The target is a type VII toxin-antitoxin system MntA family adenylyltransferase antitoxin from Clostridia.

Target sequence: YMMNNTEIIKVIHDIFTRDDIDACYIFGSFLTSRFTEQSDIDIAIVGNIELEDRLYIEGILEEKLNRSIDLVNIEELPKNIQLQIVSRNKKIIFKENENTDRYLYELDTWYKEDYPFWLKLQREMGYEVQ

Starting antibody Fv, numbered sequentially along each chain: VH: QVQLVQSGAEVKKPGASVKVSCKASGYFFLINNIHWVRQAPGQGLEWMGYIYPFDGETKYNEKFKGKATMTSDTSASTAYMELSSLRSDDTAVYYCARLPESYSGDKSYWGQGTTVTVSS VL: DIVMTQSPSTLSASVGDRVTITCKASQSISDQLAWYQQKPGKAPKLLISDAKTLASGVPSRFSGSGSGTEFTLTISSLQPDDFATYFCQQKYSDTRTFGQGTKLEIK

This is the structural model for those sequences.
């Protein structure tokens, strides 16, 4: 018996329904044709959890879902990666509050003011971008 | 703080077209769907479709395919909905809205509505 | 298409009454249902999301229940301000479908 995507979403939603987590995104291959029983589940959160708590939550999820889990604080990632996560993936949890408003405002500001410059630099270095 | 401000009322003749604008402020426009909802006089709410400003992807209610065209201008934080080949039964109030997403979101935001009147 | 059917179409009740409005989906939509209130000349206002979650600022006399195909909106003690039309809306699929509406008349 294979757990379907709705069941996977429910397990993740229930684990991350907590006061110190303001948003939760599943990203990577999930909900794409590349997602298999061997695929990792990549999870990004808005919030600040300690490494020990992160590893504990990963362990619980790995046991419940029978697959590898990669849990990251989204703000620890480069801004361009943060943009890809919030723009291309399902919100599993999203609380419209002061914390998420601030986070998305800062990301919006970066997109409007810095992303064009960042993009120009990537192209001048010969990297393929978005 | 979140606001959706729509263009003003329009009076059109049959066969004309109309383009309604919806200017957004107070949130990250790029990553949030803008939905369009129609309400004919004395009638219920009809979902017309949405646009996702990030990539311009649209989803239309089948009833409005070929009739409505949804676009956005990210630099202006503005969504547009154009109705073509207007008929008298297109007379309605047209709303733009941010609606609650699946499995998340406990808020909605609506424009004030744009009345489109089609008369000969 | 997921069809949403509300009942009743019109409901008359007195201040203080307990009122129930029903919404039925043509297929299971899990708990992905929202309820809206609309007063004449105004845009709709979200009351309940995810079948049971009360939206911010909505009085506690409003409550929702149900999952799968049958859902209810309950007003525990009707106030004069509750005169309005109520709509359910599925948010299970990429599309959205509204019920046809229930007009609540207070007398």

All structures and binding outcomes here are computed predictions, and none has been measured.

The first step combines heavy-chain Leu30Ile and Ile31His with light-chain Asp94Tyr. Heavy-chain Leu30 rests against the target's Tyr111, and Ile31 against its Val86, Ser87 and Leu104, while light-chain Asp94 has no lasting contact. Is this a neutral change for predicted binding?

No, it is strongly detrimental, and the starting design remains the parent, the best design so far. The variant cannot be placed reliably on the target, so there are no new contacts to read. A polar histidine may fit poorly beside the target's valine and leucine, but any of the edits could contribute.

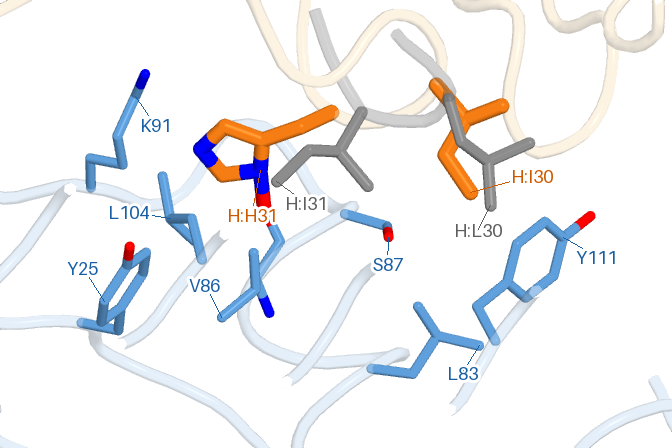
Heavy-chain Ile31His and Leu30Ile, with old side chains in gray, new ones in orange, and target residues including Val86, Ser87, Leu104 and Tyr111 in blue. Throughout, dashed lines are the polar contacts of just the one model drawn; the description keeps to bonds found in a majority of the models.

The next step makes heavy-chain Leu30Val, Ile31Val and Glu57Asp. The first two revisit the CDR-H1 positions facing the target's Tyr111 and its Val86, Ser87 and Leu104, while Glu57 in CDR-H2 has no regular partner. Is predicted binding up, down or flat?

Up, and all three edits enter the parent. Heavy-chain Val30 still meets target Tyr111, and Val31 keeps target Val86 and Ser87 while letting go of Leu104. Heavy-chain Phe54 now reaches target Leu83 and Tyr111. The smaller valines may let the loops settle more snugly against the target's helices, though no edit is tested alone.

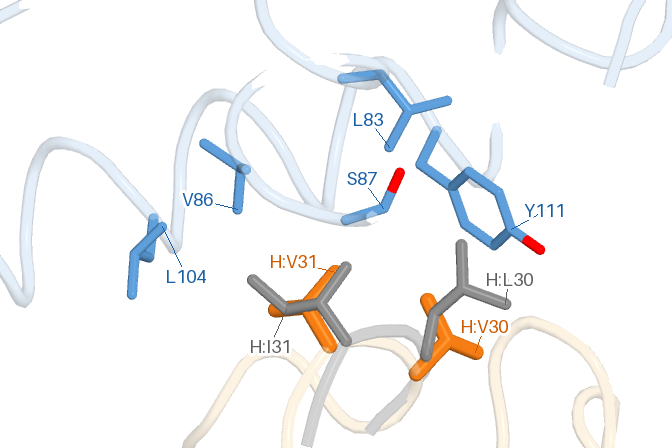
Heavy-chain Ile31Val and Leu30Val with target Leu83, Val86, Ser87, Leu104 and Tyr111.

Heavy-chain Asn33Tyr puts an aromatic ring at a CDR-H1 position that makes no consistent contact with the target. Does the variant gain or lose predicted affinity?

Neither: it comes out about the same, and the parent stays. The tyrosine finds no steady partner either, which probably explains the result. A salt bridge appears between heavy-chain Glu101 and target Lys91, without evident benefit.

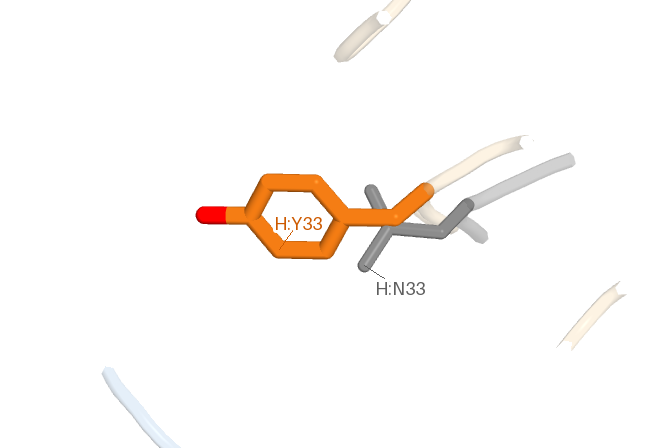
Heavy-chain Asn33Tyr, with no target residue near enough to draw.

Now come heavy-chain Phe28Tyr, Val31Ile and Ser102Phe. In CDR-H1, Phe28 nestles among target Leu83, Leu104, Leu107, Asp108 and Tyr111, and Val31 meets target Val86 and Ser87. Ser102 in CDR-H3 grazes target Lys90 and Lys91. Suppose a colleague expects weaker binding than the parent's: does the prediction agree?

Yes, by a wide margin. No trustworthy complex emerges, and the edits are dropped. Isoleucine at heavy-chain position 31 is tolerated in the starting design, so suspicion falls more on the other two. One may bury a hydroxyl in a largely greasy pocket, and the other may crowd the target's lysines with a ring.

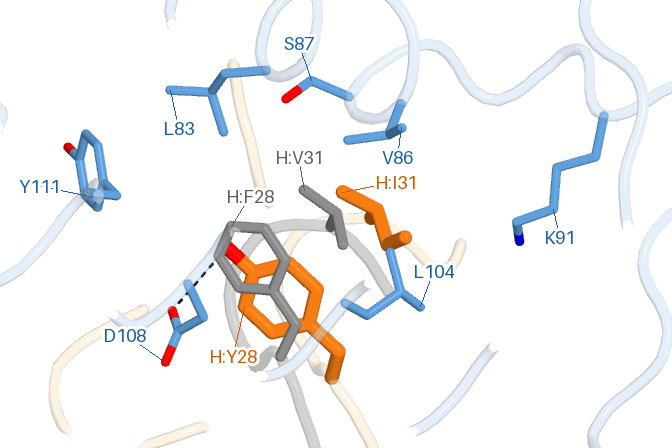
Heavy-chain Phe28Tyr and Val31Ile among target residues including Leu83, Val86, Ser87, Leu104, Asp108 and Tyr111.

Heavy-chain Arg98Glu, Ser104Gly and Gly105Phe all fall in CDR-H3. Arg98 forms a salt bridge with target Glu96, Ser104 lies against target Ile93 and Phe94, and Gly105 shares a backbone hydrogen bond with target Phe94. Do these edits leave modelled binding unchanged?

No, it is predicted to be far worse, with no dependable bound arrangement, so the parent stands. The charge reversal would set an acid against target Glu96, and replacing glycine with phenylalanine could distort the backbone that pairs with the target's strand. Both are plausible, and this step cannot separate them.

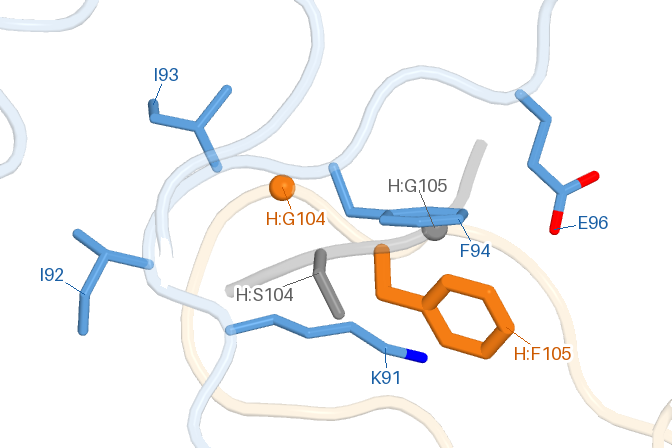
Heavy-chain Ser104Gly and Gly105Phe beside target Lys91, Ile92, Ile93, Phe94 and Glu96.

Heavy-chain Asp106Glu lengthens a CDR-H3 side chain by one methylene. The aspartate only brushes target Glu96. Does predicted binding rise, fall or hold level?

It rises, and the edit is carried forward. Heavy-chain Glu106 lies against target Lys91 and Phe94 and forms a salt bridge with that lysine. Next door, heavy-chain Lys107 now hydrogen-bonds to target Glu96 through its own backbone, in place of its earlier bond to the target's backbone. The extra reach seems to be worth the cost of bringing the new carboxylate near the like charge of target Glu96.

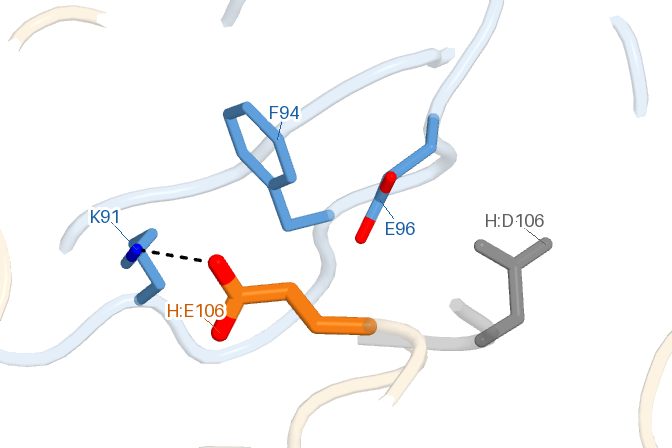
Heavy-chain Asp106Glu with target Lys91, Phe94 and Glu96.

Next are heavy-chain Phe54Leu, Arg98His and Tyr103Phe. Phe54 in CDR-H2 covers target Leu83, Ser87 and Tyr111. In CDR-H3, Arg98 pairs with target Glu96, and Tyr103 leans on target Ile9, Lys10 and His13. Is affinity expected to be gained or lost?

Lost, and heavily: the prediction finds no convincing way to seat the antibody, and the parent is kept. The edits remove an aromatic ring, a long positive side chain and a hydroxyl at separate parts of the interface. Any of those losses might matter, alone or together.

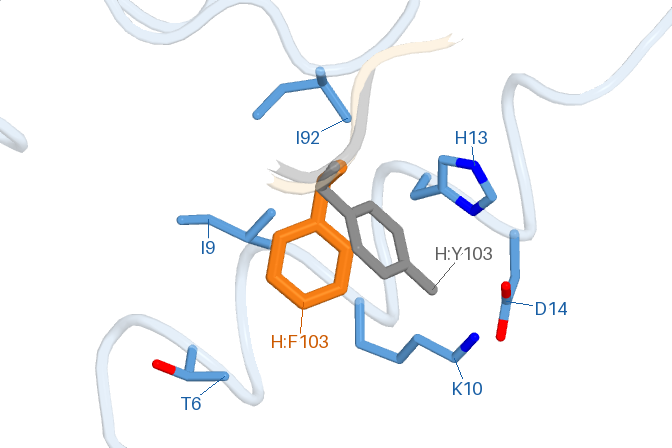
Heavy-chain Tyr103Phe near target residues including Ile9, Lys10, His13 and Asp14.

Heavy-chain Phe54Leu is then combined with Glu101Lys and Tyr103Thr on the same chain. Phe54 and Tyr103 have the helix contacts just described, and Glu101 skims target Lys90 and Lys91. Would our colleague be justified in expecting poorer binding?

Yes, predicted binding is much poorer, with no reliable complex, and nothing is retained. A lysine facing the target's lysines could be repelled, while leucine and threonine may not cover the surface that the aromatic rings do. The blame cannot be assigned to one edit.

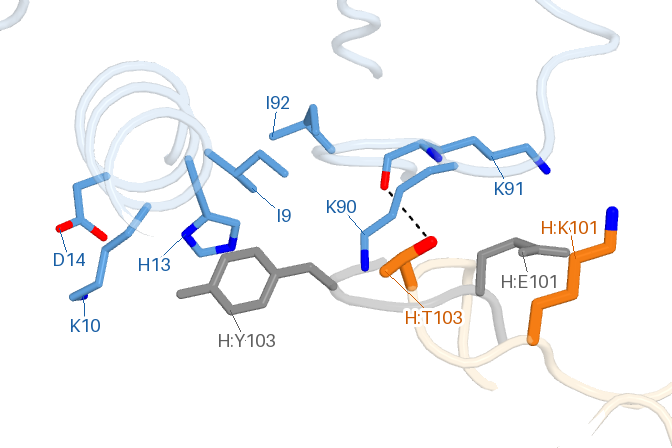
Heavy-chain Tyr103Thr and Glu101Lys with target residues including Ile9, Lys10, His13, Lys90 and Lys91.

Another step pairs heavy-chain Tyr52Leu with Glu101Ser. Tyr52 in CDR-H2 rests on target Ser87 and hydrogen-bonds to its backbone, while Glu101 sits at the fringe of target Lys90 and Lys91. Is the pair neutral for predicted binding?

Yes, roughly, and the parent is unchanged. Heavy-chain Leu52 only grazes target Ser87, and Ser101 just reaches target Asn89 and Lys91. Heavy-chain Asn32 loses its hydrogen bond to target Lys91, and Arg98 its salt bridge to target Glu96. Meanwhile, light-chain Asp94 gains a salt bridge with target Lys90, and heavy-chain Glu106 escapes the nearby charge of target Glu96. These shifts may simply cancel.

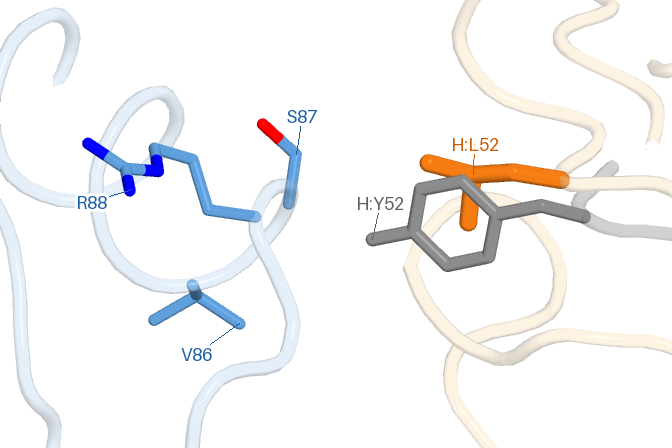
Heavy-chain Tyr52Leu with target Val86, Ser87 and Arg88.

Heavy-chain Glu101Ser is also tried alone, removing the acid that lightly touches target Lys90 and Lys91. Up, down or flat for computed binding?

Flat, so the edit is left behind. The serine makes only glancing contact with target Lys91, and heavy-chain Tyr103 picks up target Ile92. Heavy-chain Asn32 loses its hydrogen bond to target Lys91, while heavy-chain Glu106 stops pressing on that lysine and eases away from the charge of target Glu96. The acid at position 101 appears too peripheral to contribute much.

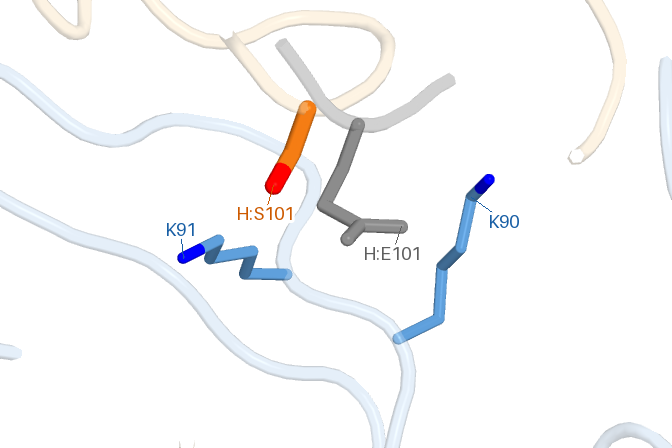
Heavy-chain Glu101Ser beside target Lys90 and Lys91.

Now heavy-chain Phe54Val and Ser104Val join light-chain Tyr92Gln. Heavy-chain Phe54 sits on target Leu83, Ser87 and Tyr111, and Ser104 skirts target Lys91, Ile92 and Phe94. Light-chain Tyr92, in CDR-L3, just reaches target Thr6. Does this variant gain or lose modelled affinity?

It loses a great deal in the prediction, which gives no credible placement, and the parent carries on. Valine may be too small to replace the phenylalanine ring, or too bulky where the serine approaches the target's strand. Every variant so far that replaces heavy-chain Phe54 fares badly, though always alongside other edits.

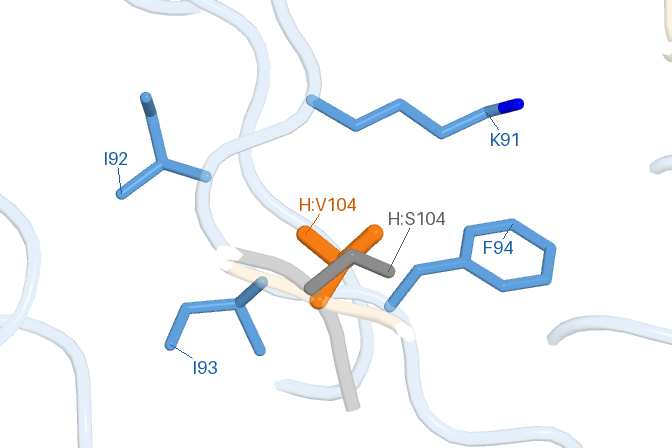
Heavy-chain Ser104Val next to target Lys91, Ile92, Ile93 and Phe94.

Heavy-chain Tyr52Leu on its own removes the ring that rests on target Ser87, along with the hydrogen bond to that residue's backbone. Our colleague expects this to weaken binding. Is that borne out?

No, predicted binding is comparable, and the parent keeps its tyrosine. The leucine hardly meets target Ser87. Heavy-chain Phe28 slips off target Leu104, and around target Glu96, heavy-chain Arg98 loses its salt bridge and Lys107 its close fit while Glu106 moves in. The contacts do not readily explain why these losses cost so little, but the tyrosine's hydrogen bond looks dispensable.

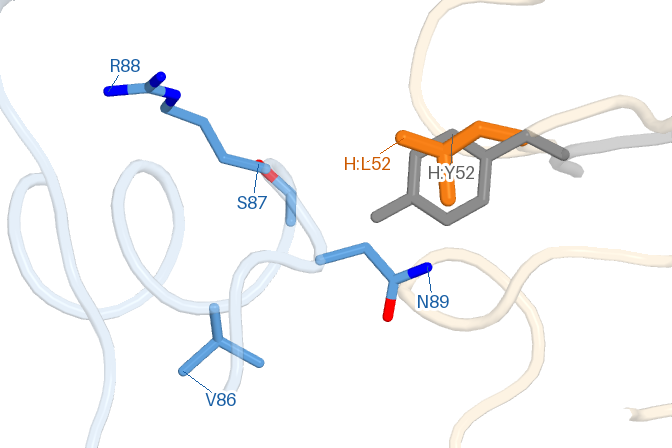
Heavy-chain Tyr52Leu with target Val86, Ser87, Arg88 and Asn89.

Heavy-chain Asn33Tyr returns, now in a parent carrying heavy-chain Glu106. The asparagine still has no stable partner on the target. Is the edit neutral for predicted binding in this setting?

Yes, about neutral, and it is not adopted. The tyrosine makes no lasting contact and nothing is gained or lost elsewhere, suggesting that the ring has room here but nothing to hold.

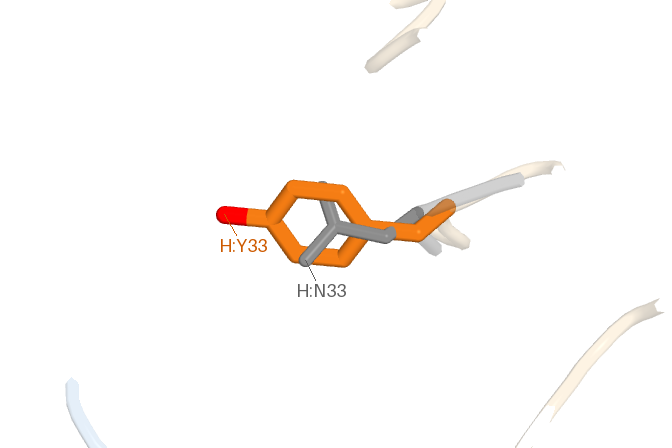
Heavy-chain Asn33Tyr, with no target residue within drawing distance.

Heavy-chain Asn32Phe comes together with light-chain Gln32Tyr. The asparagine, in CDR-H1, hydrogen-bonds to target Lys91, while the glutamine, in CDR-L1, has no persistent contact. Does predicted binding go up, go down or stay flat?

Up, and both edits join the parent. Heavy-chain Phe32 tucks against target Lys91, Phe94 and Leu104, and light-chain Tyr32 brushes target Thr6 and Ile9. Heavy-chain Glu106 no longer presses on target Lys91 or sits close to the charge of target Glu96. Trading a polar contact for a ring on hydrophobic surface is a likely explanation, although the light-chain edit may share the credit.

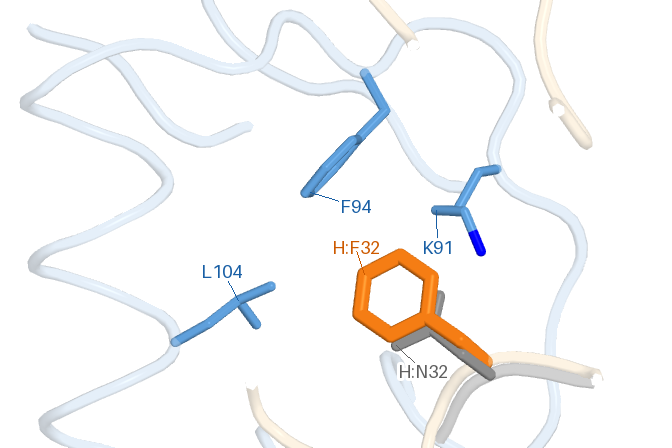
Heavy-chain Asn32Phe with target Lys91, Phe94 and Leu104.

Heavy-chain Asn33Tyr and Tyr52Leu are now combined with Asp55Trp in CDR-H2. Neither Asn33 nor Asp55 steadily touches the target, while Tyr52 lies on target Ser87 and bonds to its backbone. Is predicted affinity gained or lost?

Gained, and all three edits are kept. Heavy-chain Trp55 hydrogen-bonds to both the backbone and side chain of target Ser87, and spreads over target Ser87, Arg88 and Gln130. Heavy-chain Leu52 meets target Arg88, Tyr33 finds target Asn89, and Phe54 extends to target Tyr115 and Gln130, while Lys107 sits less closely against target Glu96. Since the other two edits are each neutral in earlier parents, the tryptophan's broad ring and hydrogen bonding seem the likeliest cause. It is never tested alone, however, and may depend on its new neighbours.

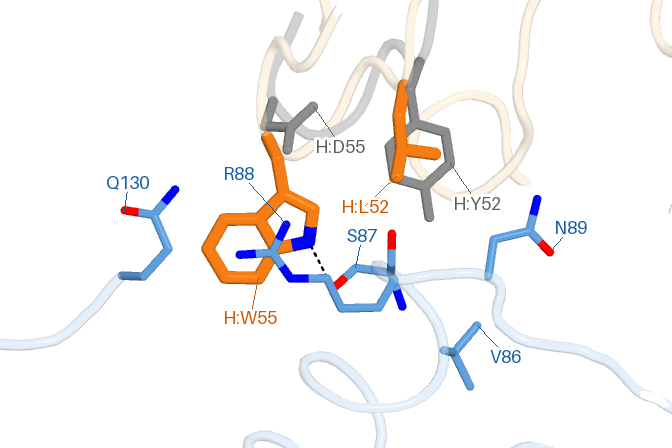
Heavy-chain Tyr52Leu and Asp55Trp with target Val86, Ser87, Arg88, Asn89 and Gln130.

That variant is the best overall, with a confidently modelled interface and far better predicted binding than the start. It carries heavy-chain Leu30Val, Ile31Val, Asn32Phe, Asn33Tyr, Tyr52Leu, Asp55Trp, Glu57Asp and Asp106Glu, plus light-chain Gln32Tyr.

Final design: VH: QVQLVQSGAEVKKPGASVKVSCKASGYFFVVFYIHWVRQAPGQGLEWMGYILPFWGDTKYNEKFKGKATMTSDTSASTAYMELSSLRSDDTAVYYCARLPESYSGEKSYWGQGTTVTVSS VL: DIVMTQSPSTLSASVGDRVTITCKASQSISDYLAWYQQKPGKAPKLLISDAKTLASGVPSRFSGSGSGTEFTLTISSLQPDDFATYFCQQKYSDTRTFGQGTKLEIK

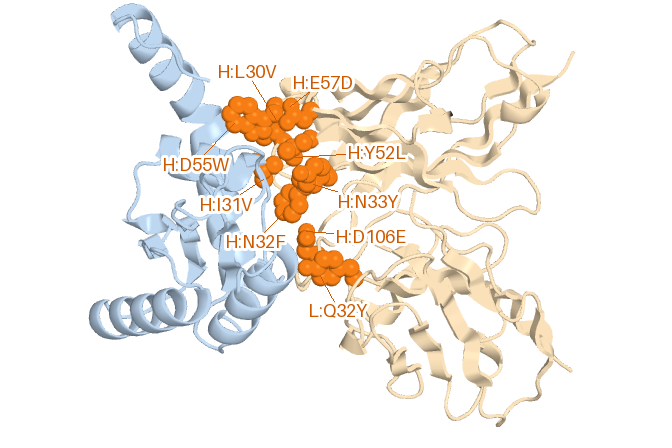
The whole final complex, with the target in pale blue, the binder in pale orange and side chains that differ from the start as orange spheres.

Against this target, the predictions favor aromatic rings on the helical surface around its Leu83, Ser87, Leu104 and Tyr111. Heavy-chain Phe28, Phe32, Phe54 and Trp55 supply them, with compact valines at positions 30 and 31. Heavy-chain Tyr103 covers a separate patch at target Ile9, Lys10 and His13, where light-chain Ser30 and Asp31 add a hydrogen bond and a salt bridge to the lysine.

Along the target's strand, they favor a close-fitting CDR-H3 with complementary charges. Heavy-chain Ser104 and Gly105 stay small, with the serine's backbone bonded to target Ile92. Heavy-chain Glu106, the only gain traced to a single edit, is long enough to reach target Lys91, while heavy-chain Arg98, Lys107 and Tyr109 surround target Glu96. Over in CDR-H2, heavy-chain Asp57 pairs with target Arg88.

The predictions tolerate heavy-chain Asn33Tyr, Tyr52Leu and Glu101Ser individually. They disfavor heavy-chain combinations that shrink Phe54, replace Arg98 or Tyr103, add polarity at 28 or 31, put lysine at 101, or add bulk at 102, 104 or 105. Each of those warnings comes from edits made together, so none is established for one position alone.